Designing a minibinder against a bacterial DinB-like protein

The target is a DinB-like domain-containing protein from bacteria. Its site consists of a helical stretch bearing hydrophobic side chains and arginines, a nearby tryptophan and a proline-containing loop.

Target sequence: MSEPWLTPDGARGAEARRADLLKGLQQVQHWIEEALHQLPDEAALWWEPAPGVPSIGARVQHILGASRRLAAYALDPAPDPEALAAEARTDWTPRGDSREQLLDALRRQFAALAERIEALSDAELDAVRPVGRRRLPVRRATILHHLIEHAAHHSGQLILLVRLYARR

The starting binder, 82 residues long: DDDDDVKKEFKKALKELIGIDVSDGDIANPSSLMLSLPSSVSTEFRMLFFLIVEIMSSPDDSAPMKKLKRQVLEVVKEFAQQ

Predicted complex (target, then binder):
Amino acid sequence: MSEPWLTPDGARGAEARRADLLKGLQQVQHWIEEALHQLPDEAALWWEPAPGVPSIGARVQHILGASRRLAAYALDPAPDPEALAAEARTDWTPRGDSREQLLDALRRQFAALAERIEALSDAELDAVRPVGRRRLPVRRATILHHLIEHAAHHSGQLILLVRLYARR
Amino acid sequence: DDDDDVKKEFKKALKELIGIDVSDGDIANPSSLMLSLPSSVSTEFRMLFFLIVEIMSSPDDSAPMKKLKRQVLEVVKEFAQQ
């Protein structure tokens, strides 16, 4: 399957901003799914290579949690920074989901996010949102770009861990 | 000691991969080092880079971490040999 960034979309002008965000989201989902599909067994998913080095599963939990919270800052009417920070502290606790459960969660969450991005106007993409307890002013589009950057960063970590599991 | 040997081998493998000497300061600043990677370095290695450096720079001297650093070094050597 060809990489999402290489597929034609035809988007021009005002539509291009949303198309770029959607392509980024599709690209990081592709990398995460490829890493999960390369796992030889369920044990690889929750393997911790050394103390303090989180497993692939925990990192996917973090990608999903952080992506949900960044989407809340970008898109929800009244995000609660204290509740979101409390939620964030649980990302790294292994929940033991199966590979298929994590894939299903990723697909549903990213599909829902894509629909919300598709519905945004240019004016809405330019709107400034308060982020975090400090209520830092950040454009909605910038929060969404950071969501993609964050997921891409962690997806590389998954790929390394797949290679390390093979060498254990 | 063994941690010094692993760091020396890591710097050697990175030099083979990117063609320039890599200092302790470069390893401590992985974002800056990432920007200096030549275009010949594979996209896959670029994606792995930050966790590689995080592990190799860890001050944890436990046996599991020392073993992990050796495994990571072997991955880096494989990329250097491509």
């Amino acid at each position: 399957m060809s990489e999402p960034w290489l597929t034609p979309d035809g988007a021009r002008g005002a539509e291009a901003r949303r198309a770029d965000l959607l392509k980024g989201l599709q690209q990081v989902q592709h990398w995460i799914e490829e890493a999960l599909h390369q796992l030889p067994d369920e044990a690889a998913l929750w393997w911790e290579p050394a103390p303090g080095v989180p497993s692939i599963g925990a990192r996917v939990q973090h990608i999903l949690g952080a992506s949900r919270r960044l989407a809340a800052y970008a898109l929800d009417p009244a995000p609660d920074p204290e509740a979101l920070a409390a939620e964030a502290r649980t990302d790294w606790t292994p929940r033991g989901d199966s590979r298929e459960q994590l894939l299903d969660a990723l697909r549903r969450q990213f599909a829902a996010l894509a629909e919300r991005i598709e519905a945004l106007s240019d004016a809405e993409l330019d709107a400034v949102r308060p982020v975090g307890r400090r209520r830092l002013p950040v454009r909605r589009a910038t929060i969404l770009h950071h969501l993609i950057e964050h997921a891409a960063h962690h997806s590389g970590q998954l790929i390394l861990l797949v290679r390390l599991y093979a060498r254990r | 000691d063994d941690d010094d040997d692993v760091k020396k081998e890591f710097k050697k493998a990175l030099k083979e991969l990117i063609g320039i000497d890599v200092s302790d300061g470069d390893i401590a600043n992985p974002s800056s080092l990432m920007l200096s990677l030549p275009s010949s370095v594979s996209t896959e290695f670029r994606m792995l880079f930050f966790l590689i450096v995080e592990i190799m720079s860890s001050p944890d001297d436990s046996a599991p971490m020392k073993k992990l650093k050796r495994q990571v070094l072997e991955v880096v050597k494989e990329f250097a040999q491509q």

All structures and binding outcomes here are computed predictions, not measurements. The binder lays helix 4 against target W31 and H153 through R163, while helix 5 runs from the target's P49–V53 loop to L164, R163 and R167. Each variant is made from, and compared with, the best design so far, called the incumbent. Mutated residues always belong to the binder, and the partners they touch to the target.

We begin with E74L and F79I in helix 5, where E74 grazes R167 and F79 packs against R163. Basically, the pair pushes predicted binding downward. L74 still only grazes R167, I79 hardly reaches R163, and binder E44 loses contact with I159. Isoleucine may cover the arginine less well than a flat ring does, though neither mutation is isolated.

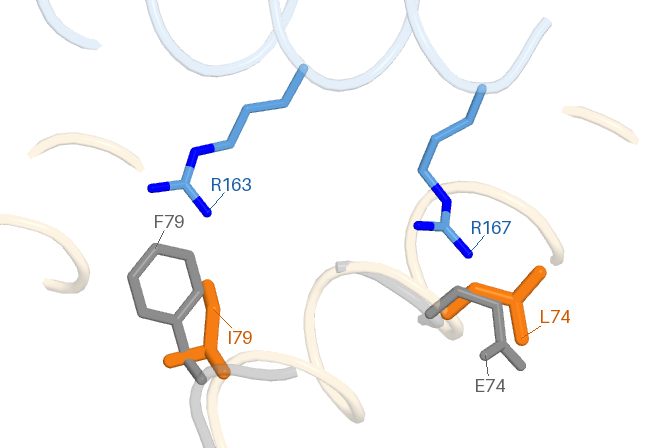
F79I and E74L near target R163 and R167, with old side chains gray, new ones orange and target residues blue. Here and below, any dashes link polar atoms that lie close in one sampled model; the text follows the consensus of the predictions, so the two can differ.

Next come F50Q and E78Y. F50 lies against H153, and E78 forms salt bridges with R163 and R167. The modeled complex suggests that they greatly loosen binding. No reliable pose emerges. Losing either the ring contact or the charge pairing could be responsible.

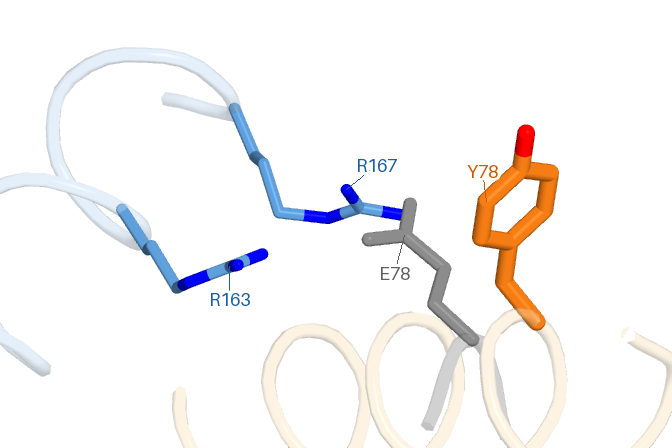
E78Y near target R163 and R167, overlaid on the earlier design's pose.

Now consider L48Q with V75D. L48 rests on I159 and L160, and V75 on R163 and R167. The binder bearing both is predicted to stick far worse than the incumbent, and cannot be placed with confidence. Two hydrophobic contacts have turned polar at once, so either might be the cause.

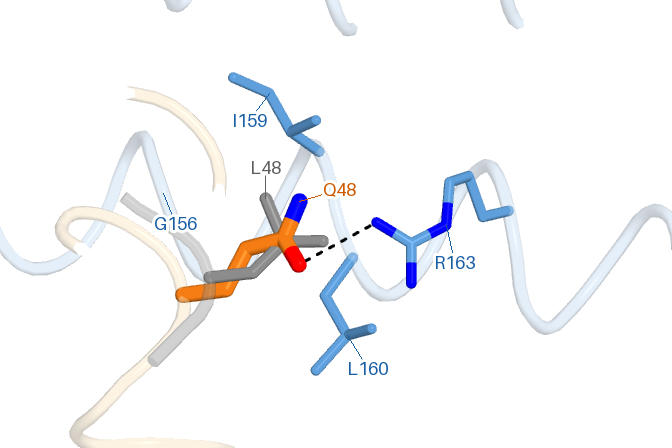
L48Q beside target G156, I159, L160 and R163.

The next variant makes L48Q alone, replacing the same leucine over I159 and L160. The predicted effect is positive, and this becomes the incumbent. Q48 keeps both contacts, while binder E44 loses I159 and binder E78 loses its bridge to R163. These contacts do not explain the gain. The comparison does implicate V75D in the previous loss: even beside arginines, aspartate may be a poor substitute for valine's nonpolar packing.

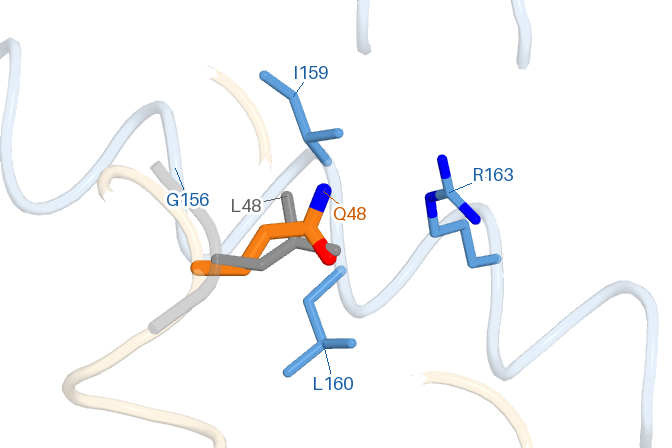
L48Q alone, with target G156, I159, L160 and R163.

I52H and F79G change the residues lying against L160 and R163, respectively. Together they push predicted binding sharply downward, leaving no trustworthy pose. Histidine brings polarity to a hydrophobic contact, while glycine removes a side chain and tends to destabilize helices. Either could matter.

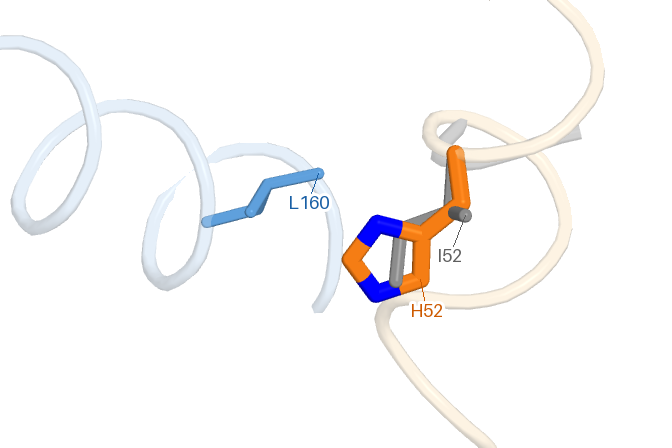
I52H beside target L160.

Take M47I with L68V. M47 touches W31 and G156, and L68 spans P49, A50, V53 and L164. The model suggests much looser binding. I47 contacts G156 and I159 but misses W31, and V68 retains only P49. Both replacements remain hydrophobic, so shorter reach and branching near the backbone are the likelier problems.

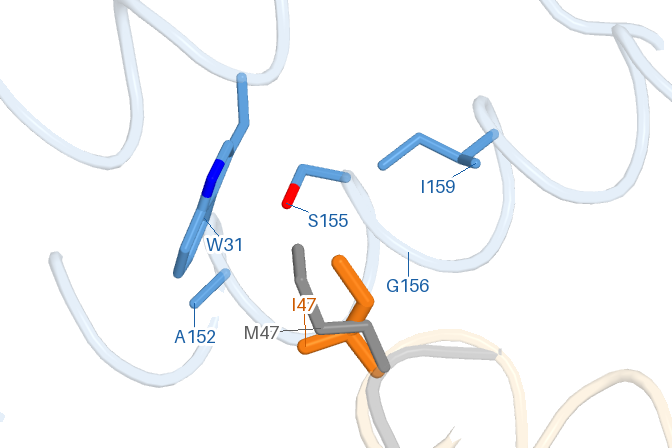
M47I among target W31, A152, S155, G156 and I159.

D60N changes a loop residue that brushes P51, and its companion E78R changes the salt-bridge partner of R167. This binder is expected to stick worse than the incumbent. N60 gains a hydrogen bond to the P51 backbone, but R78 packs against the like-charged R167, and binder V75 loses that arginine. Repulsion plausibly outweighs the new bond.

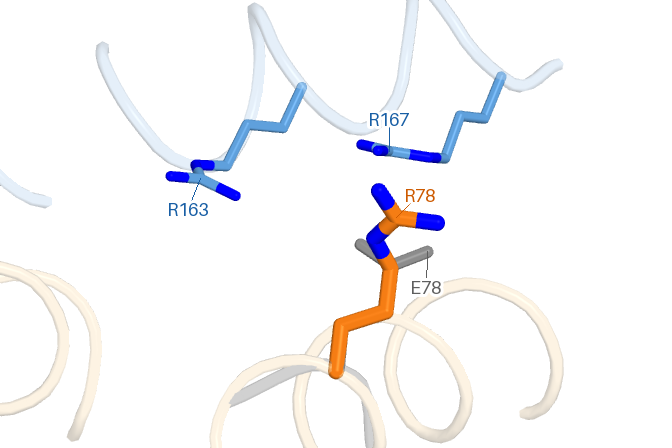
E78R near target R163 and R167.

A63E alters a helix 5 residue with no lasting target contact. Its predicted effect is essentially neutral, and the incumbent stays. The glutamate finds no steady partner either, which probably explains the indifference.

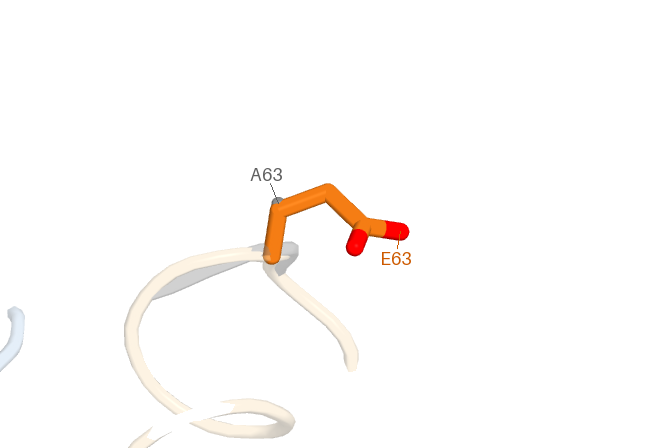
A63E, with no target residue close enough to draw.

Q48N and E78Q come next. Q48 sits on I159 and L160, while E78 pairs with R167. Basically, computed binding falls steeply, and the pose becomes uncertain. Asparagine is a carbon shorter and may not reach its partners, while glutamine keeps glutamate's shape without its charge. We cannot separate the two effects.

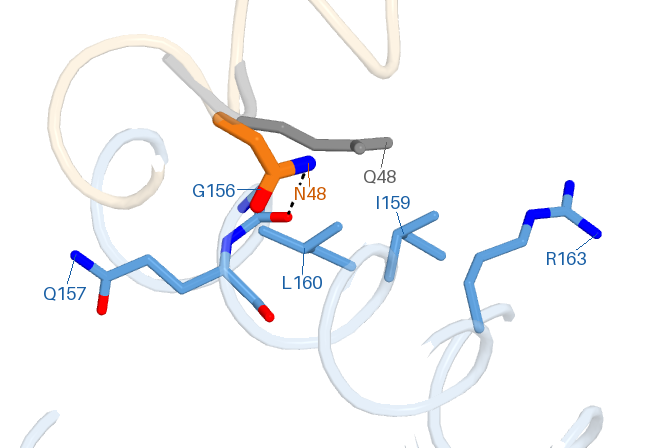
Q48N beside target G156, Q157, I159, L160 and R163.

Now take E44D and Q71L. E44 makes a salt bridge with R163, and Q71 hydrogen-bonds to the R167 backbone. The modeled complex suggests tighter binding, making this the incumbent. D44 preserves the bridge, and L71 packs against R167 and R168. Binder Q48 also gains a hydrogen bond to R163, and binder V75 packs against that arginine. Arginine's hydrocarbon stem can suit a leucine, and the shorter acid may position R163 favorably, but the credit belongs to the pair.

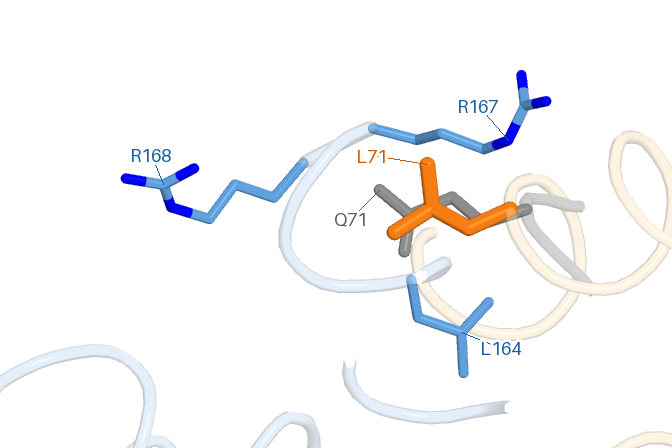
Q71L beside target L164, R167 and R168.

D61S and A63E change a loop residue and a helix 5 residue, neither in steady contact with the target. The variant is predicted to stick about as well as the incumbent and is not kept. Both new side chains likewise lack stable partners.

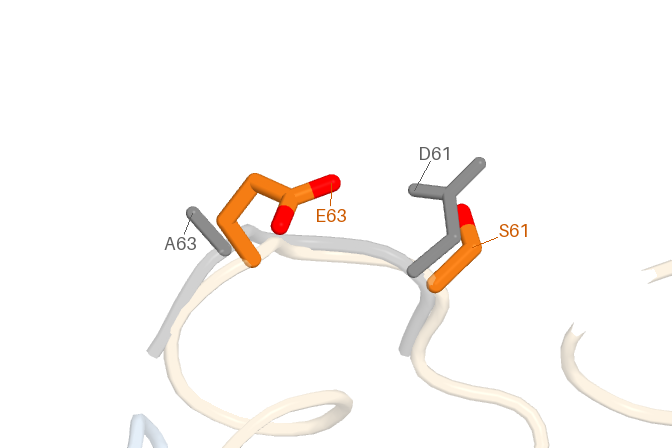
D61S and A63E, with no target residue close enough to draw.

S23T changes a loop serine that has no regular target partner. The computed effect is about neutral, so the incumbent stands. Threonine has none either, and its extra methyl group probably goes unnoticed.

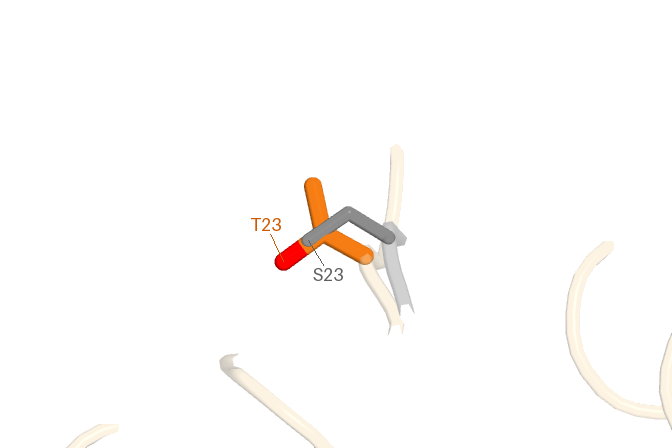
S23T, with no target residue close enough to draw.

D1S lies at the binder's N-terminus and L35A in helix 3, and neither original residue holds a contact with the target. The pair pushes predicted binding upward and is carried forward. Neither new residue makes a steady contact, so the interface offers no explanation. An indirect effect through the binder's fold or charge is possible.

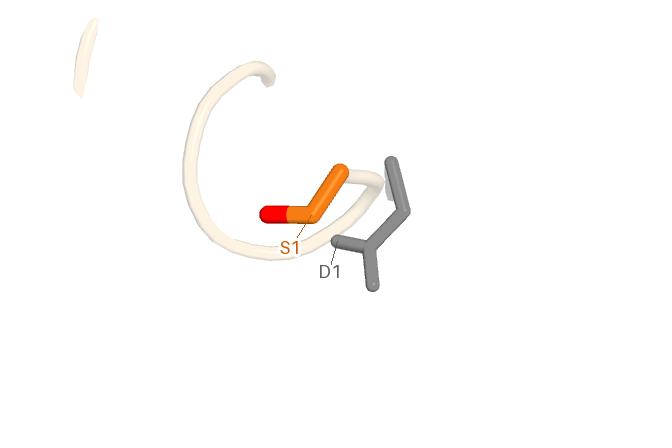
D1S, with no target residue close enough to draw.

Consider P64L with E78K. P64 nestles against A50 and P51, and E78 bridges to R167. The model suggests drastically looser binding and gives no dependable pose. Lysine reverses the charge facing R167, as arginine did earlier, but leucine may also spoil the compact fit against the target loop.

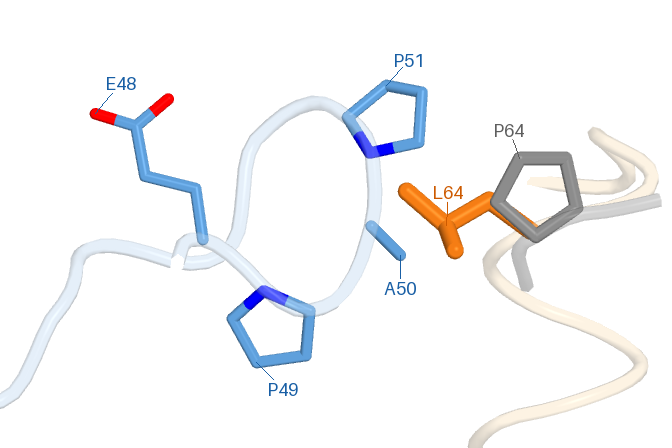
P64L near target E48, P49, A50 and P51, overlaid on the earlier design's pose.

L68M and V75K replace the leucine on P49, A50 and V53 and the valine on R163 and R167. This binder is expected to stick far worse, with no convincing placement. Lysine would bring positive charge between two arginines, and flexible methionine may fit the loop less snugly. Since aspartate also fared badly at 75, that position may prefer a nonpolar side chain to either charge.

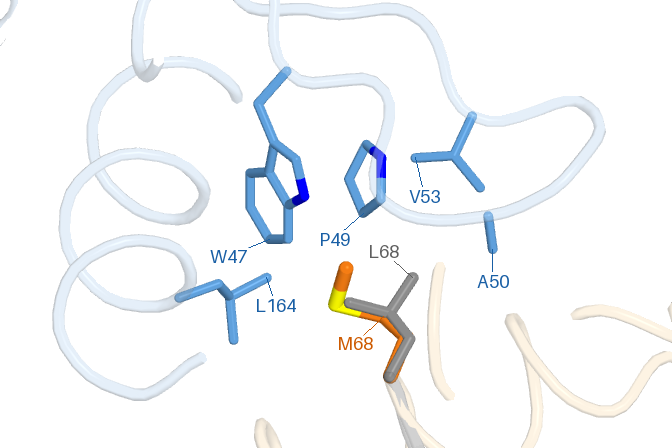
L68M near target W47, P49, A50, V53 and L164, overlaid on the earlier design's pose.

D61S is also tried alone, at a loop position without a persistent target contact. Its predicted effect is roughly neutral, and it is not adopted. S61 still has no steady partner, and binder L51 loses its contact with L161 at no evident cost.

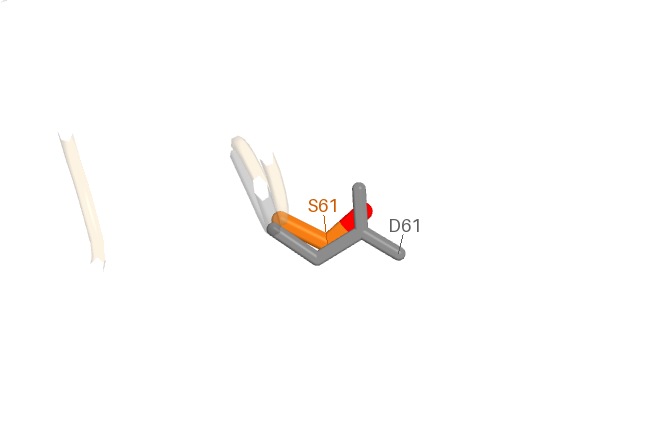
D61S, with no target residue close enough to draw.

The best design overall carries D1S, L35A, E44D, L48Q and Q71L. It is predicted to bind far better than the starting binder, with a confidently modeled interface.

Final sequence: SDDDDVKKEFKKALKELIGIDVSDGDIANPSSLMASLPSSVSTDFRMQFFLIVEIMSSPDDSAPMKKLKRLVLEVVKEFAQQ

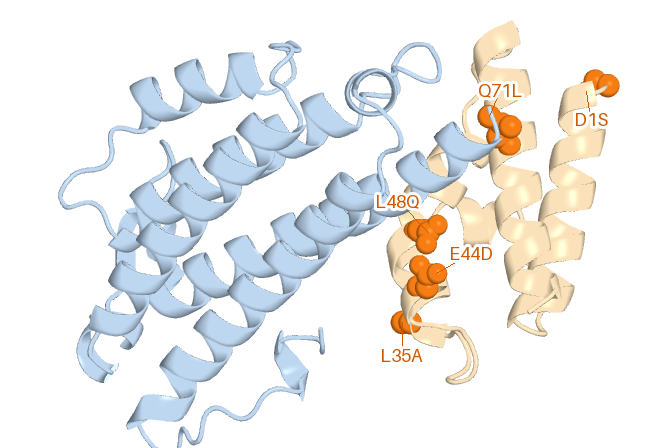
The final complex, target pale blue and binder pale orange, with side chains that differ from the start as orange spheres.

What does this target want? The predictions favor a largely hydrophobic face on two binder helices. On helix 4, a long M47 reaches target W31, G156 and I159, an aromatic F50 meets H153, and aliphatic L51 and I52 cover L160 and its surroundings. At 48 they favor glutamine, which packs on I159 and L160 while hydrogen-bonding to R163. On helix 5, binder P64, M65 and L68 fit the target loop, and V72 covers L164. The roles of L51, M65 and V72 rest on modeled contacts alone, as none was mutated.

Around the target's arginines, the predictions favor both charge pairing and nonpolar packing: acids at binder 44 and 78 for R163 and R167, with L71, V75 and F79 lying against R163, R167 and R168. They argue against a charge at 75, losing the acid at 78, and shortening the side chains at 47, 48, 68 or 79. Most of these warnings come from paired mutations, so they are firmer as a pattern than for any single position.